# Shaping a minibinder against a GNAT acetyltransferase

The binder covers a mixed surface of helices, strands and loops, where aromatic rings, prolines and glycines lie among charged side chains. This surface belongs to a GNAT acetyltransferase domain-containing protein from Chitinophaga. The binder has 69 residues in three helices. All structures and effects of swaps here come from computer prediction, not measurement.

Target sequence: MQTSRLHLIFCKLEYFEALLHGPQHLAELLAIKIPEHWPPYTELVLVAYDKLRNHPELDGWFFYLVVHKTDRTLIGTGGFKSLPDANGVVEVGYEVQEDYREQGYGTELLEALIDYAFAHAAVTEVIAHTLEEYNATVKVLQKCGLTFAGSMPTDDEPLWRWSLRREVYERKVITQTEKILS

Starting binder: DEKEELARLIRRFGREAGELAGQRILVRDFKDYLRERLDRVAPDDEELHREFRRAVREVARAMAEAGRR

The predicted pose of the binder on its target:
């Protein structure tokens, strides 16, 4: 999927396989630059690879590489925790590397993921979880229309839950369309 | 053995917290994998569960610090 400045590439098995041989193999395969500190160590990549390999239904519903079109550089990652659940809920996440923060890429990236999710009729709600801290990530979530939905106690630290329901999303899209046409 | 390998993975996860801090999606997926495996392989090992919770907190702290930049 594409935005004005970003190419969101679903990390299919071929790309995970390239990463397992070293990031230079993925860089060559996609003709992009990859930051020296990415990816994390092999076990993380292998676990993600095995998950997708064993669950082909996750196609489109897992890990995305975020490429800056002009710079031809991997600047972040994003995606979904899993398929829509029985209630139509999907969980989204993203990360933008430090050098590309505060330039609207987080908002652009998250809006694209939200649009992708709600393009599927089964999806009723997009959620996210954050640390209990007001920061740039929270600002991006709010800018994309997610609202606070409660604290989530965990076995390690509490998380904040954020939510965007389809009806709220559809109202925002209608308003943006009216603005463009006016 | 399987429990010993899991303990090694948990300790490395906590130890590498700073390196992991910009990598939210893969880190979260790996954390969930470790949790599932811990609950299956060593459900009664309180010490290993404590080590896991500590590692998760170390990673969460590192991610919070990186997010402030």
């Amino acid at each position: 999927m594409q935005t004005s400045r970003l190419h969101l590439i679903f990390c299919k098995l071929e790309y995970f396989e390239a990463l397992l041989h070293g990031p230079q193999h993925l860089a060559e395969l996609l003709a992009i630059k990859i930051p020296e500190h990415w990816p994390p160590y092999t076990e993380l990549v292998l676990v993600a690879y095995d998950k997708l390999r064993n669950h082909p239904e996750l196609d489109g519903w897992f890990f995305y590489l975020v490429v800056h079109k002009t710079d031809r550089t991997l600047i972040g990652t994003g995606g979904f925790k899993s398929l829509p659940d029985a209630n139509g809920v999907v969980e989204v996440g993203y990360e933008v590397q430090e050098d590309y923060r505060e330039q609207g890429y987080g908002t652009e990236l998250l809006e694209a993921l939200i649009d992708y999710a709600f393009a599927h009729a089964a999806v009723t709600e997009v959620i996210a979880h954050t640390l209990e801290e007001y920061n740039a990530t929270v600002k991006v979530l709010q800018k994309c229309g997610l609202t606070f939905a409660g604290s989530m106690p965990t076995d390690d630290e509490p998380l904040w839950r954020w939510s965007l329901r389809r009806e709220v999303y559809e109202r925002k899209v209608i308003t943006q369309t009216e603005k463009i046409l006016s | 053995d399987e429990k010993e390998e899991l303990a090694r993975l948990i300790r490395r996860f906590g130890r590498e917290a700073g390196e992991l801090a910009g990598q939210r999606i893969l880190v979260r997926d790996f954390k969930d994998y470790l949790r599932e495996r811990l609950d299956r392989v060593a459900p009664d090992d309180e010490e290993l569960h404590r080590e896991f919770r500590r590692a998760v907190r170390e990673v969460a702290r590192a991610m919070a610090e990186a997010g402030r930049r």

Every swap is made in the binder, on the best design so far, and judged against that design.

## 1. Position 30

With phenylalanine 30 to arginine, how does binding compare with the starting design? It is predicted to be far worse. On the second helix, Phe30 rests against the target's Tyr41, Glu43, Leu44 and Val47. Arginine yields no reliable bound structure, probably because its charge suits this largely nonpolar patch poorly.

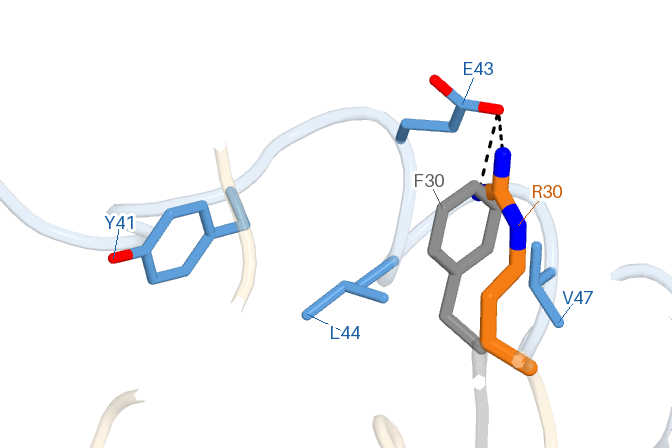
Phenylalanine 30 to arginine by target Tyr41, Glu43, Leu44 and Val47, with the old side chain gray, the new orange and target residues blue. Here and below, any dashes link polar atoms that lie close in one sampled model; some don't hold up in repeat predictions, and the text doesn't count them.

## 2. Position 26

How does the leucine 26 to valine design bind? Much more weakly, by prediction. Leu26, on the second helix, packs against target Pro40 and Phe63. The shorter valine keeps Pro40 but trades Phe63 for Tyr41, and the binder shifts, suggesting that leucine's reach helps seat it.

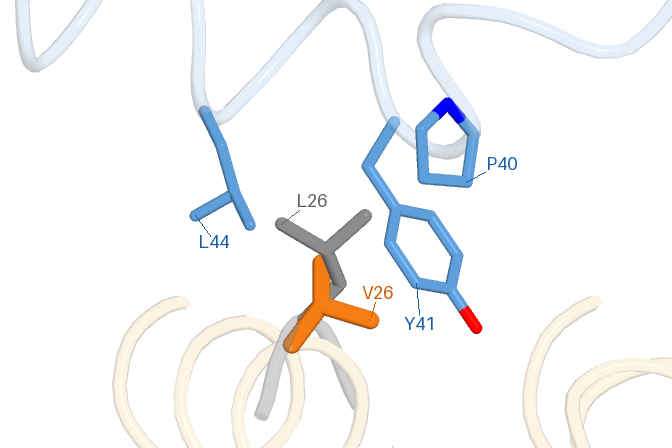
Leucine 26 to valine near target Pro40, Tyr41 and Leu44, with the old binder laid onto the new pose.

## 3. Positions 27 and 30

Are valine 27 to leucine and phenylalanine 30 to glutamine likely to harm binding? Yes, the predicted harm is large. Val27 only grazes target Leu44, while Phe30 covers the nonpolar patch. No dependable pose emerges. Losing the ring is a plausible cause, though neither swap is tested alone.

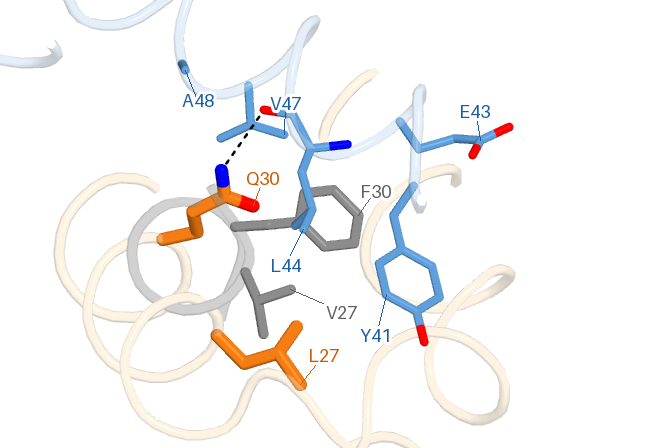
Valine 27 to leucine and phenylalanine 30 to glutamine near target Tyr41, Leu44 and Val47.

## 4. Positions 9 and 23

Could leucine 9 to arginine and glutamine 23 to histidine weaken the interaction? Unlikely; they are predicted to strengthen it. On the first helix, Arg9 keeps leucine's contact with target Glu43 and adds a salt bridge to it. In the following loop, His23 exchanges glutamine's hydrogen bond to target Trp38 for one to the His37 backbone, and touches Pro39 as well as Trp38 and Pro40. Either swap may help, and both carry forward in the new best design so far.

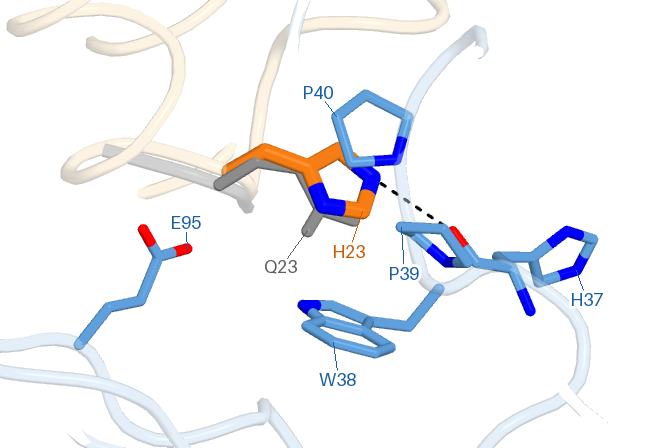
Glutamine 23 to histidine beside target His37, Trp38, Pro39 and Pro40.

## 5. Positions 9 and 25

True or false: with arginine 9 to histidine and isoleucine 25 to threonine, the binder no longer binds as well? True, it is predicted to bind less well. His9 loses the salt bridge to target Glu43. Ile25, early in the second helix, lies on target Phe63, Thr77, Gly78, Gly93 and Tyr94. Threonine gives up Gly93 and forms hydrogen bonds with Thr77 and Glu95, which apparently do not offset the losses.

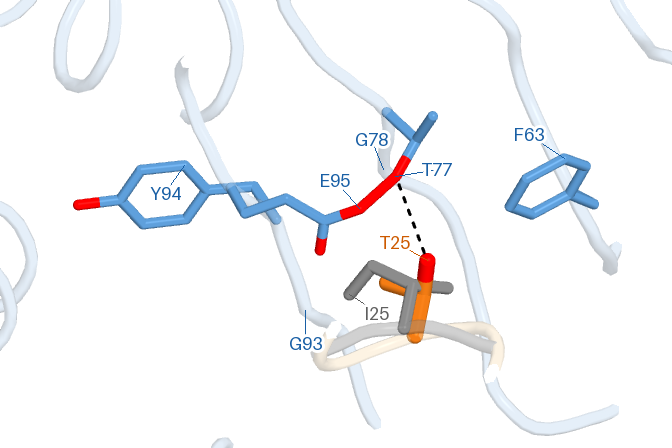
Isoleucine 25 to threonine among target Phe63, Thr77, Gly78, Gly93, Tyr94 and Glu95.

## 6. Position 12

Would arginine 12 to valine hurt the binder's grip? Yes, the modelled grip is far weaker. Both side chains touch target Tyr41 from the first helix, but with valine, binder His23 loses its hold on target His37 and Pro39. Arginine's length and charge may suit this spot near the acidic Glu43.

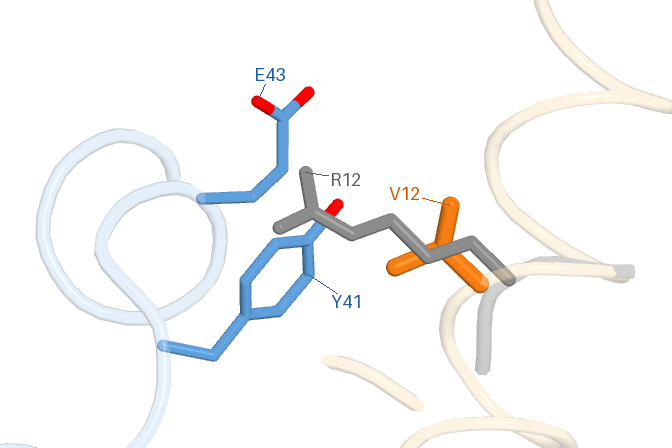
Arginine 12 to valine beside target Tyr41 and Glu43.

## 7. Position 33

Following tyrosine 33 to phenylalanine, how does binding compare? It is predicted to be about the same. Either ring reaches from the second helix to target Val47, so the hydroxyl seems dispensable. With no clear gain, Tyr33 stays.

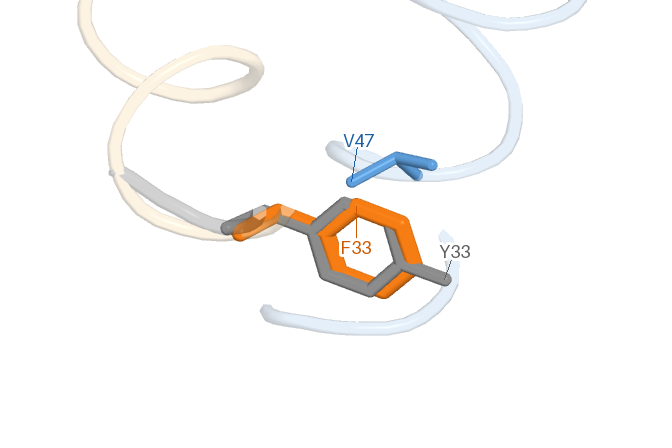
Tyrosine 33 to phenylalanine beside target Val47.

## 8. Position 30

How does the phenylalanine 30 to proline design bind? Far more weakly, in the prediction. The ring that lies on target Glu43, Leu44 and Val47 is gone, and no trustworthy pose remains. Proline also lacks a backbone amide hydrogen and may distort the helix.

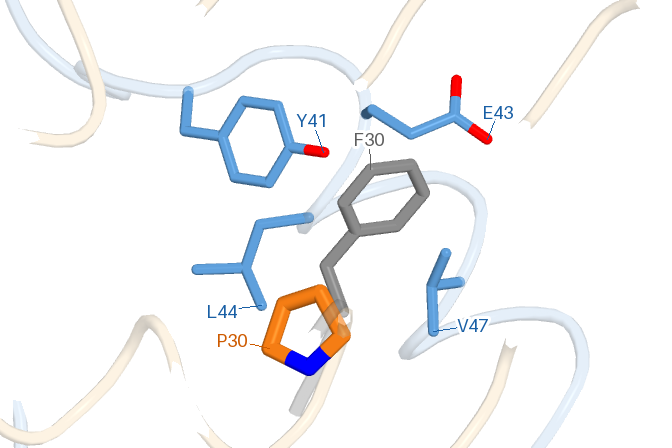
Phenylalanine 30 to proline near target Tyr41, Glu43, Leu44 and Val47.

## 9. Position 28

Is arginine 28 to aspartate likely to be harmful? No, it is predicted to be neutral. Arg28, on the second helix, touches target Lys81 and forms a salt bridge with Glu91, whereas aspartate makes no lasting contact. That bridge appears to add little, though Arg28 is retained.

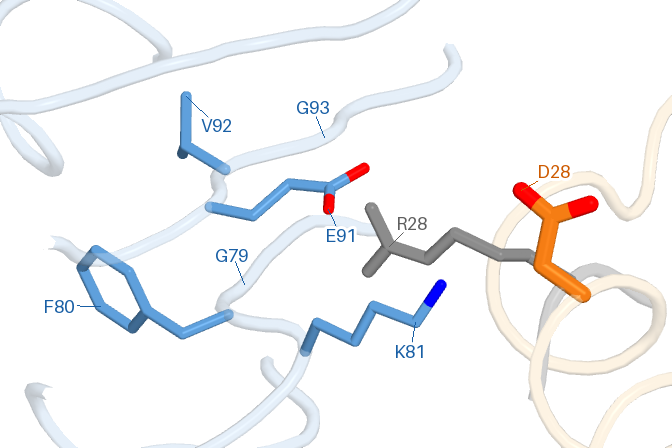
Arginine 28 to aspartate near target Lys81 and Glu91.

## 10. Positions 25 and 26

Could isoleucine 25 to phenylalanine and leucine 26 to proline weaken the interaction? Yes, greatly, according to the model. Phe25 keeps target Phe63 and Gly93 but loses Thr77, Gly78 and Tyr94. Pro26 leaves Pro40 and Phe63, merely brushing Leu44. Either loss of packing could be responsible.

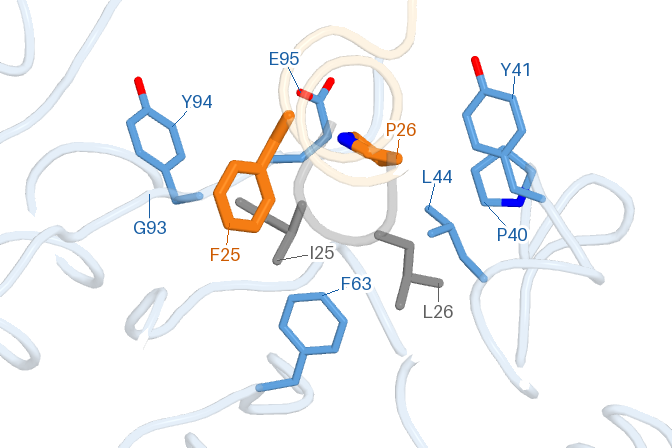
Isoleucine 25 to phenylalanine and leucine 26 to proline near target Pro40, Leu44, Phe63 and Gly93.

## 11. Positions 13 and 64

True or false: with phenylalanine 13 to methionine and alanine 64 to valine, the binder no longer binds as well? True, predicted binding falls sharply. Position 13, on the first helix, loses a faint touch on target Tyr41. Position 64, on the third, skims target Leu131 and Glu133 either way. These contacts do not explain the drop, though binder His23 also loses target His37 and Pro39.

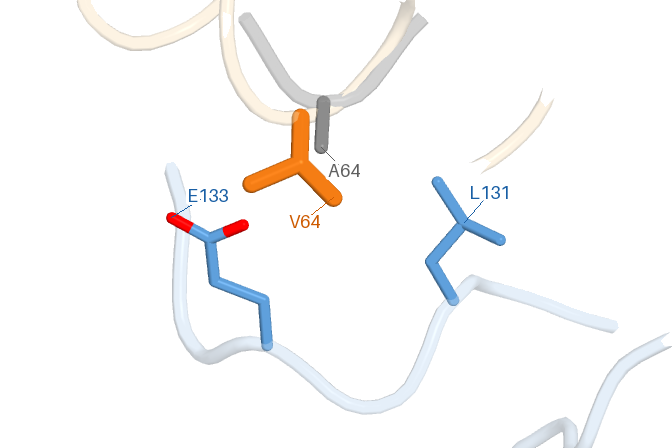
Alanine 64 to valine near target Leu131 and Glu133.

## 12. Positions 12 and 35

Would arginine 12 to asparagine and arginine 35 to lysine hurt the grip? Yes, they are expected to weaken it. The shorter Asn12 hardly reaches target Tyr41. On the second helix, Lys35 keeps the positive charge but loses arginine's salt bridge to target Asp156. Both may contribute.

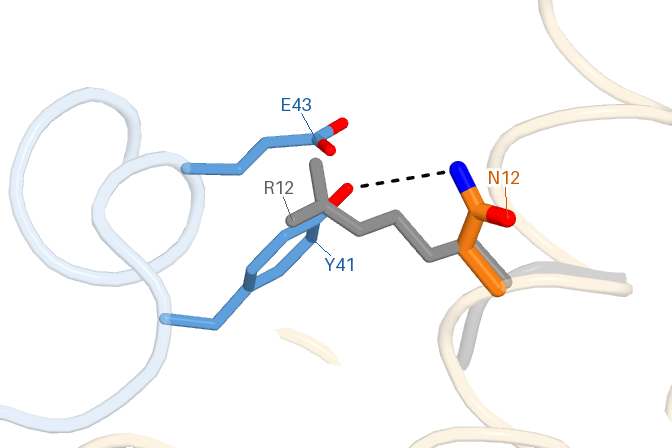
Arginine 12 to asparagine near target Tyr41 and Glu43.

## 13. Positions 31 and 52

After lysine 31 to glutamate and phenylalanine 52 to alanine, how does binding compare? It is computed to be far worse. Glu31 forfeits lysine's salt bridge to target Glu157 and brings negative charge toward an acidic loop. On the third helix, Ala52 loses only a glancing contact with target Asp156, but removing the ring might also loosen the binder's fold.

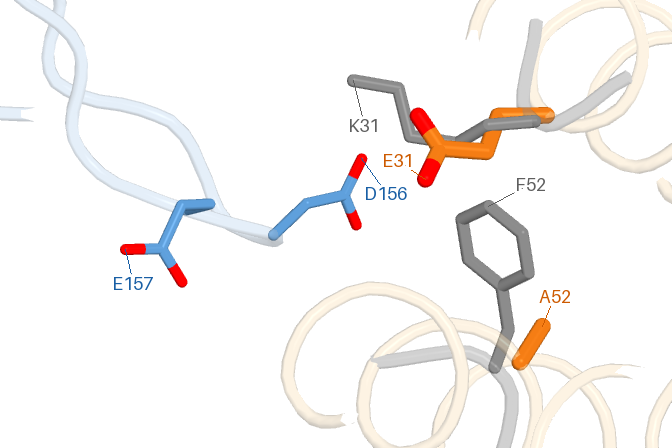
Lysine 31 to glutamate and phenylalanine 52 to alanine near target Asp156 and Glu157.

## 14. Positions 20 and 69

How does the design with leucine 20 to methionine and arginine 69 to lysine bind? More weakly, by prediction. Like leucine, Met20 on the first helix meets target Tyr41 and Leu44, and the last residue still only grazes target Glu98 and Arg101. Binder Arg24 stops packing against target Glu95, but the cause of the decline is unclear.

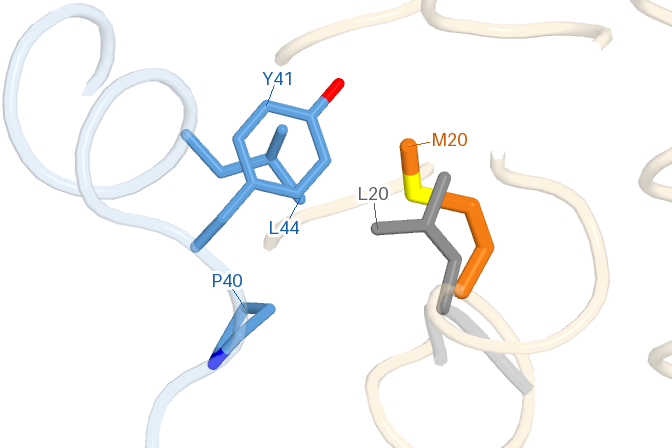
Leucine 20 to methionine beside target Pro40, Tyr41 and Leu44.

## 15. Position 26

Is leucine 26 to methionine likely to be harmful? Yes, a large loss is predicted. Methionine keeps target Pro40 and Phe63 and adds Pro39, Leu44 and Val45, while binder His23 loses Pro39. Wider contact need not mean better fit: since valine also fares badly, this site seems to prefer leucine's particular shape.

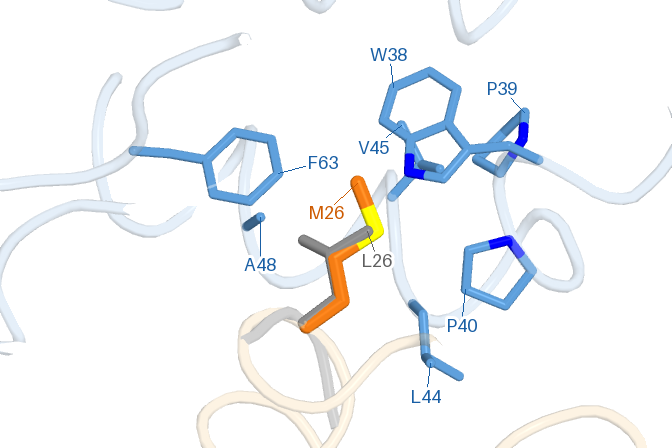
Leucine 26 to methionine among target Pro39, Pro40, Leu44, Val45 and Phe63.

## 16. Position 30

Could phenylalanine 30 to tyrosine weaken the interaction? Unlikely; it is predicted to strengthen it, and the swap is kept. Tyrosine preserves the aromatic packing on target Glu43, Leu44 and Val47 that arginine, glutamine and proline presumably cannot supply. The unchanged contacts do not reveal why the hydroxyl helps.

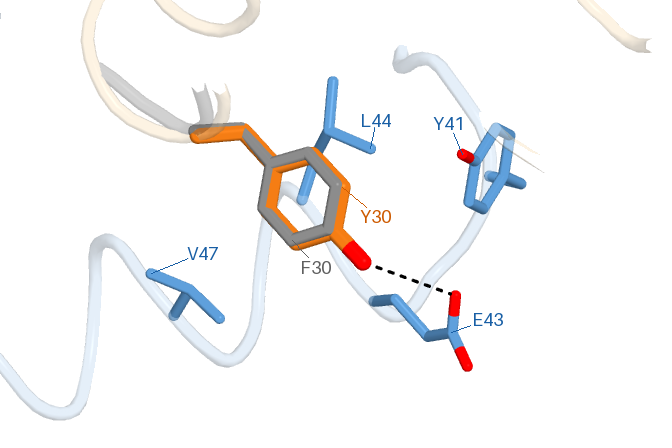
Phenylalanine 30 to tyrosine by target Tyr41, Glu43, Leu44 and Val47.

## What this target wants

The best design overall combines leucine 9 to arginine, glutamine 23 to histidine and phenylalanine 30 to tyrosine. It is predicted to bind far better than the start, with a confidently modelled interface.

Final binder: DEKEELARRIRRFGREAGELAGHRILVRDYKDYLRERLDRVAPDDEELHREFRRAVREVARAMAEAGRR

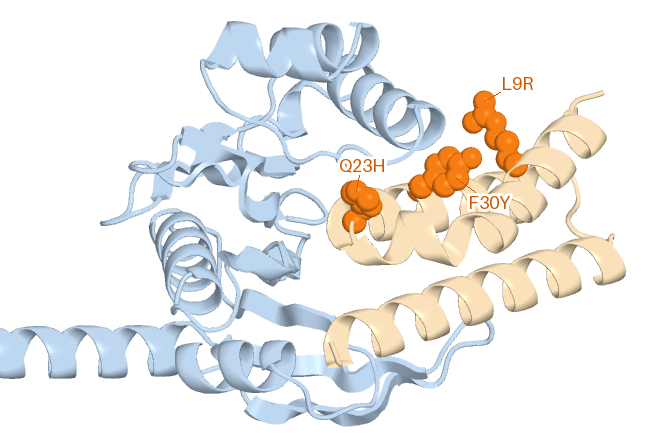
The final complex, with the target pale blue, the binder pale orange and side chains that differ from the start as orange spheres.

The predictions favor a closely fitted, mostly nonpolar center on the binder's second helix. Position 30 wants an aromatic ring over target Leu44 and Val47, with tyrosine the best tried. Position 26 wants leucine against target Pro40 and Phe63. Isoleucine looks suited to position 25, over the target's strands, although its replacements come only in paired swaps.

Around that center, the predictions favor Arg12 on target Tyr41, and the combination of Arg9 at target Glu43 with His23 along the His37 to Pro40 loop. Paired swaps tentatively support keeping Leu20, along with Lys31 and Arg35 facing target Glu157 and Asp156. Position 28 tolerates charge reversal, and position 33 accepts either ring tried.

On these predictions, avoid shortening Arg12, reshaping Leu26, removing the ring at position 30 or putting proline into the center of the interface.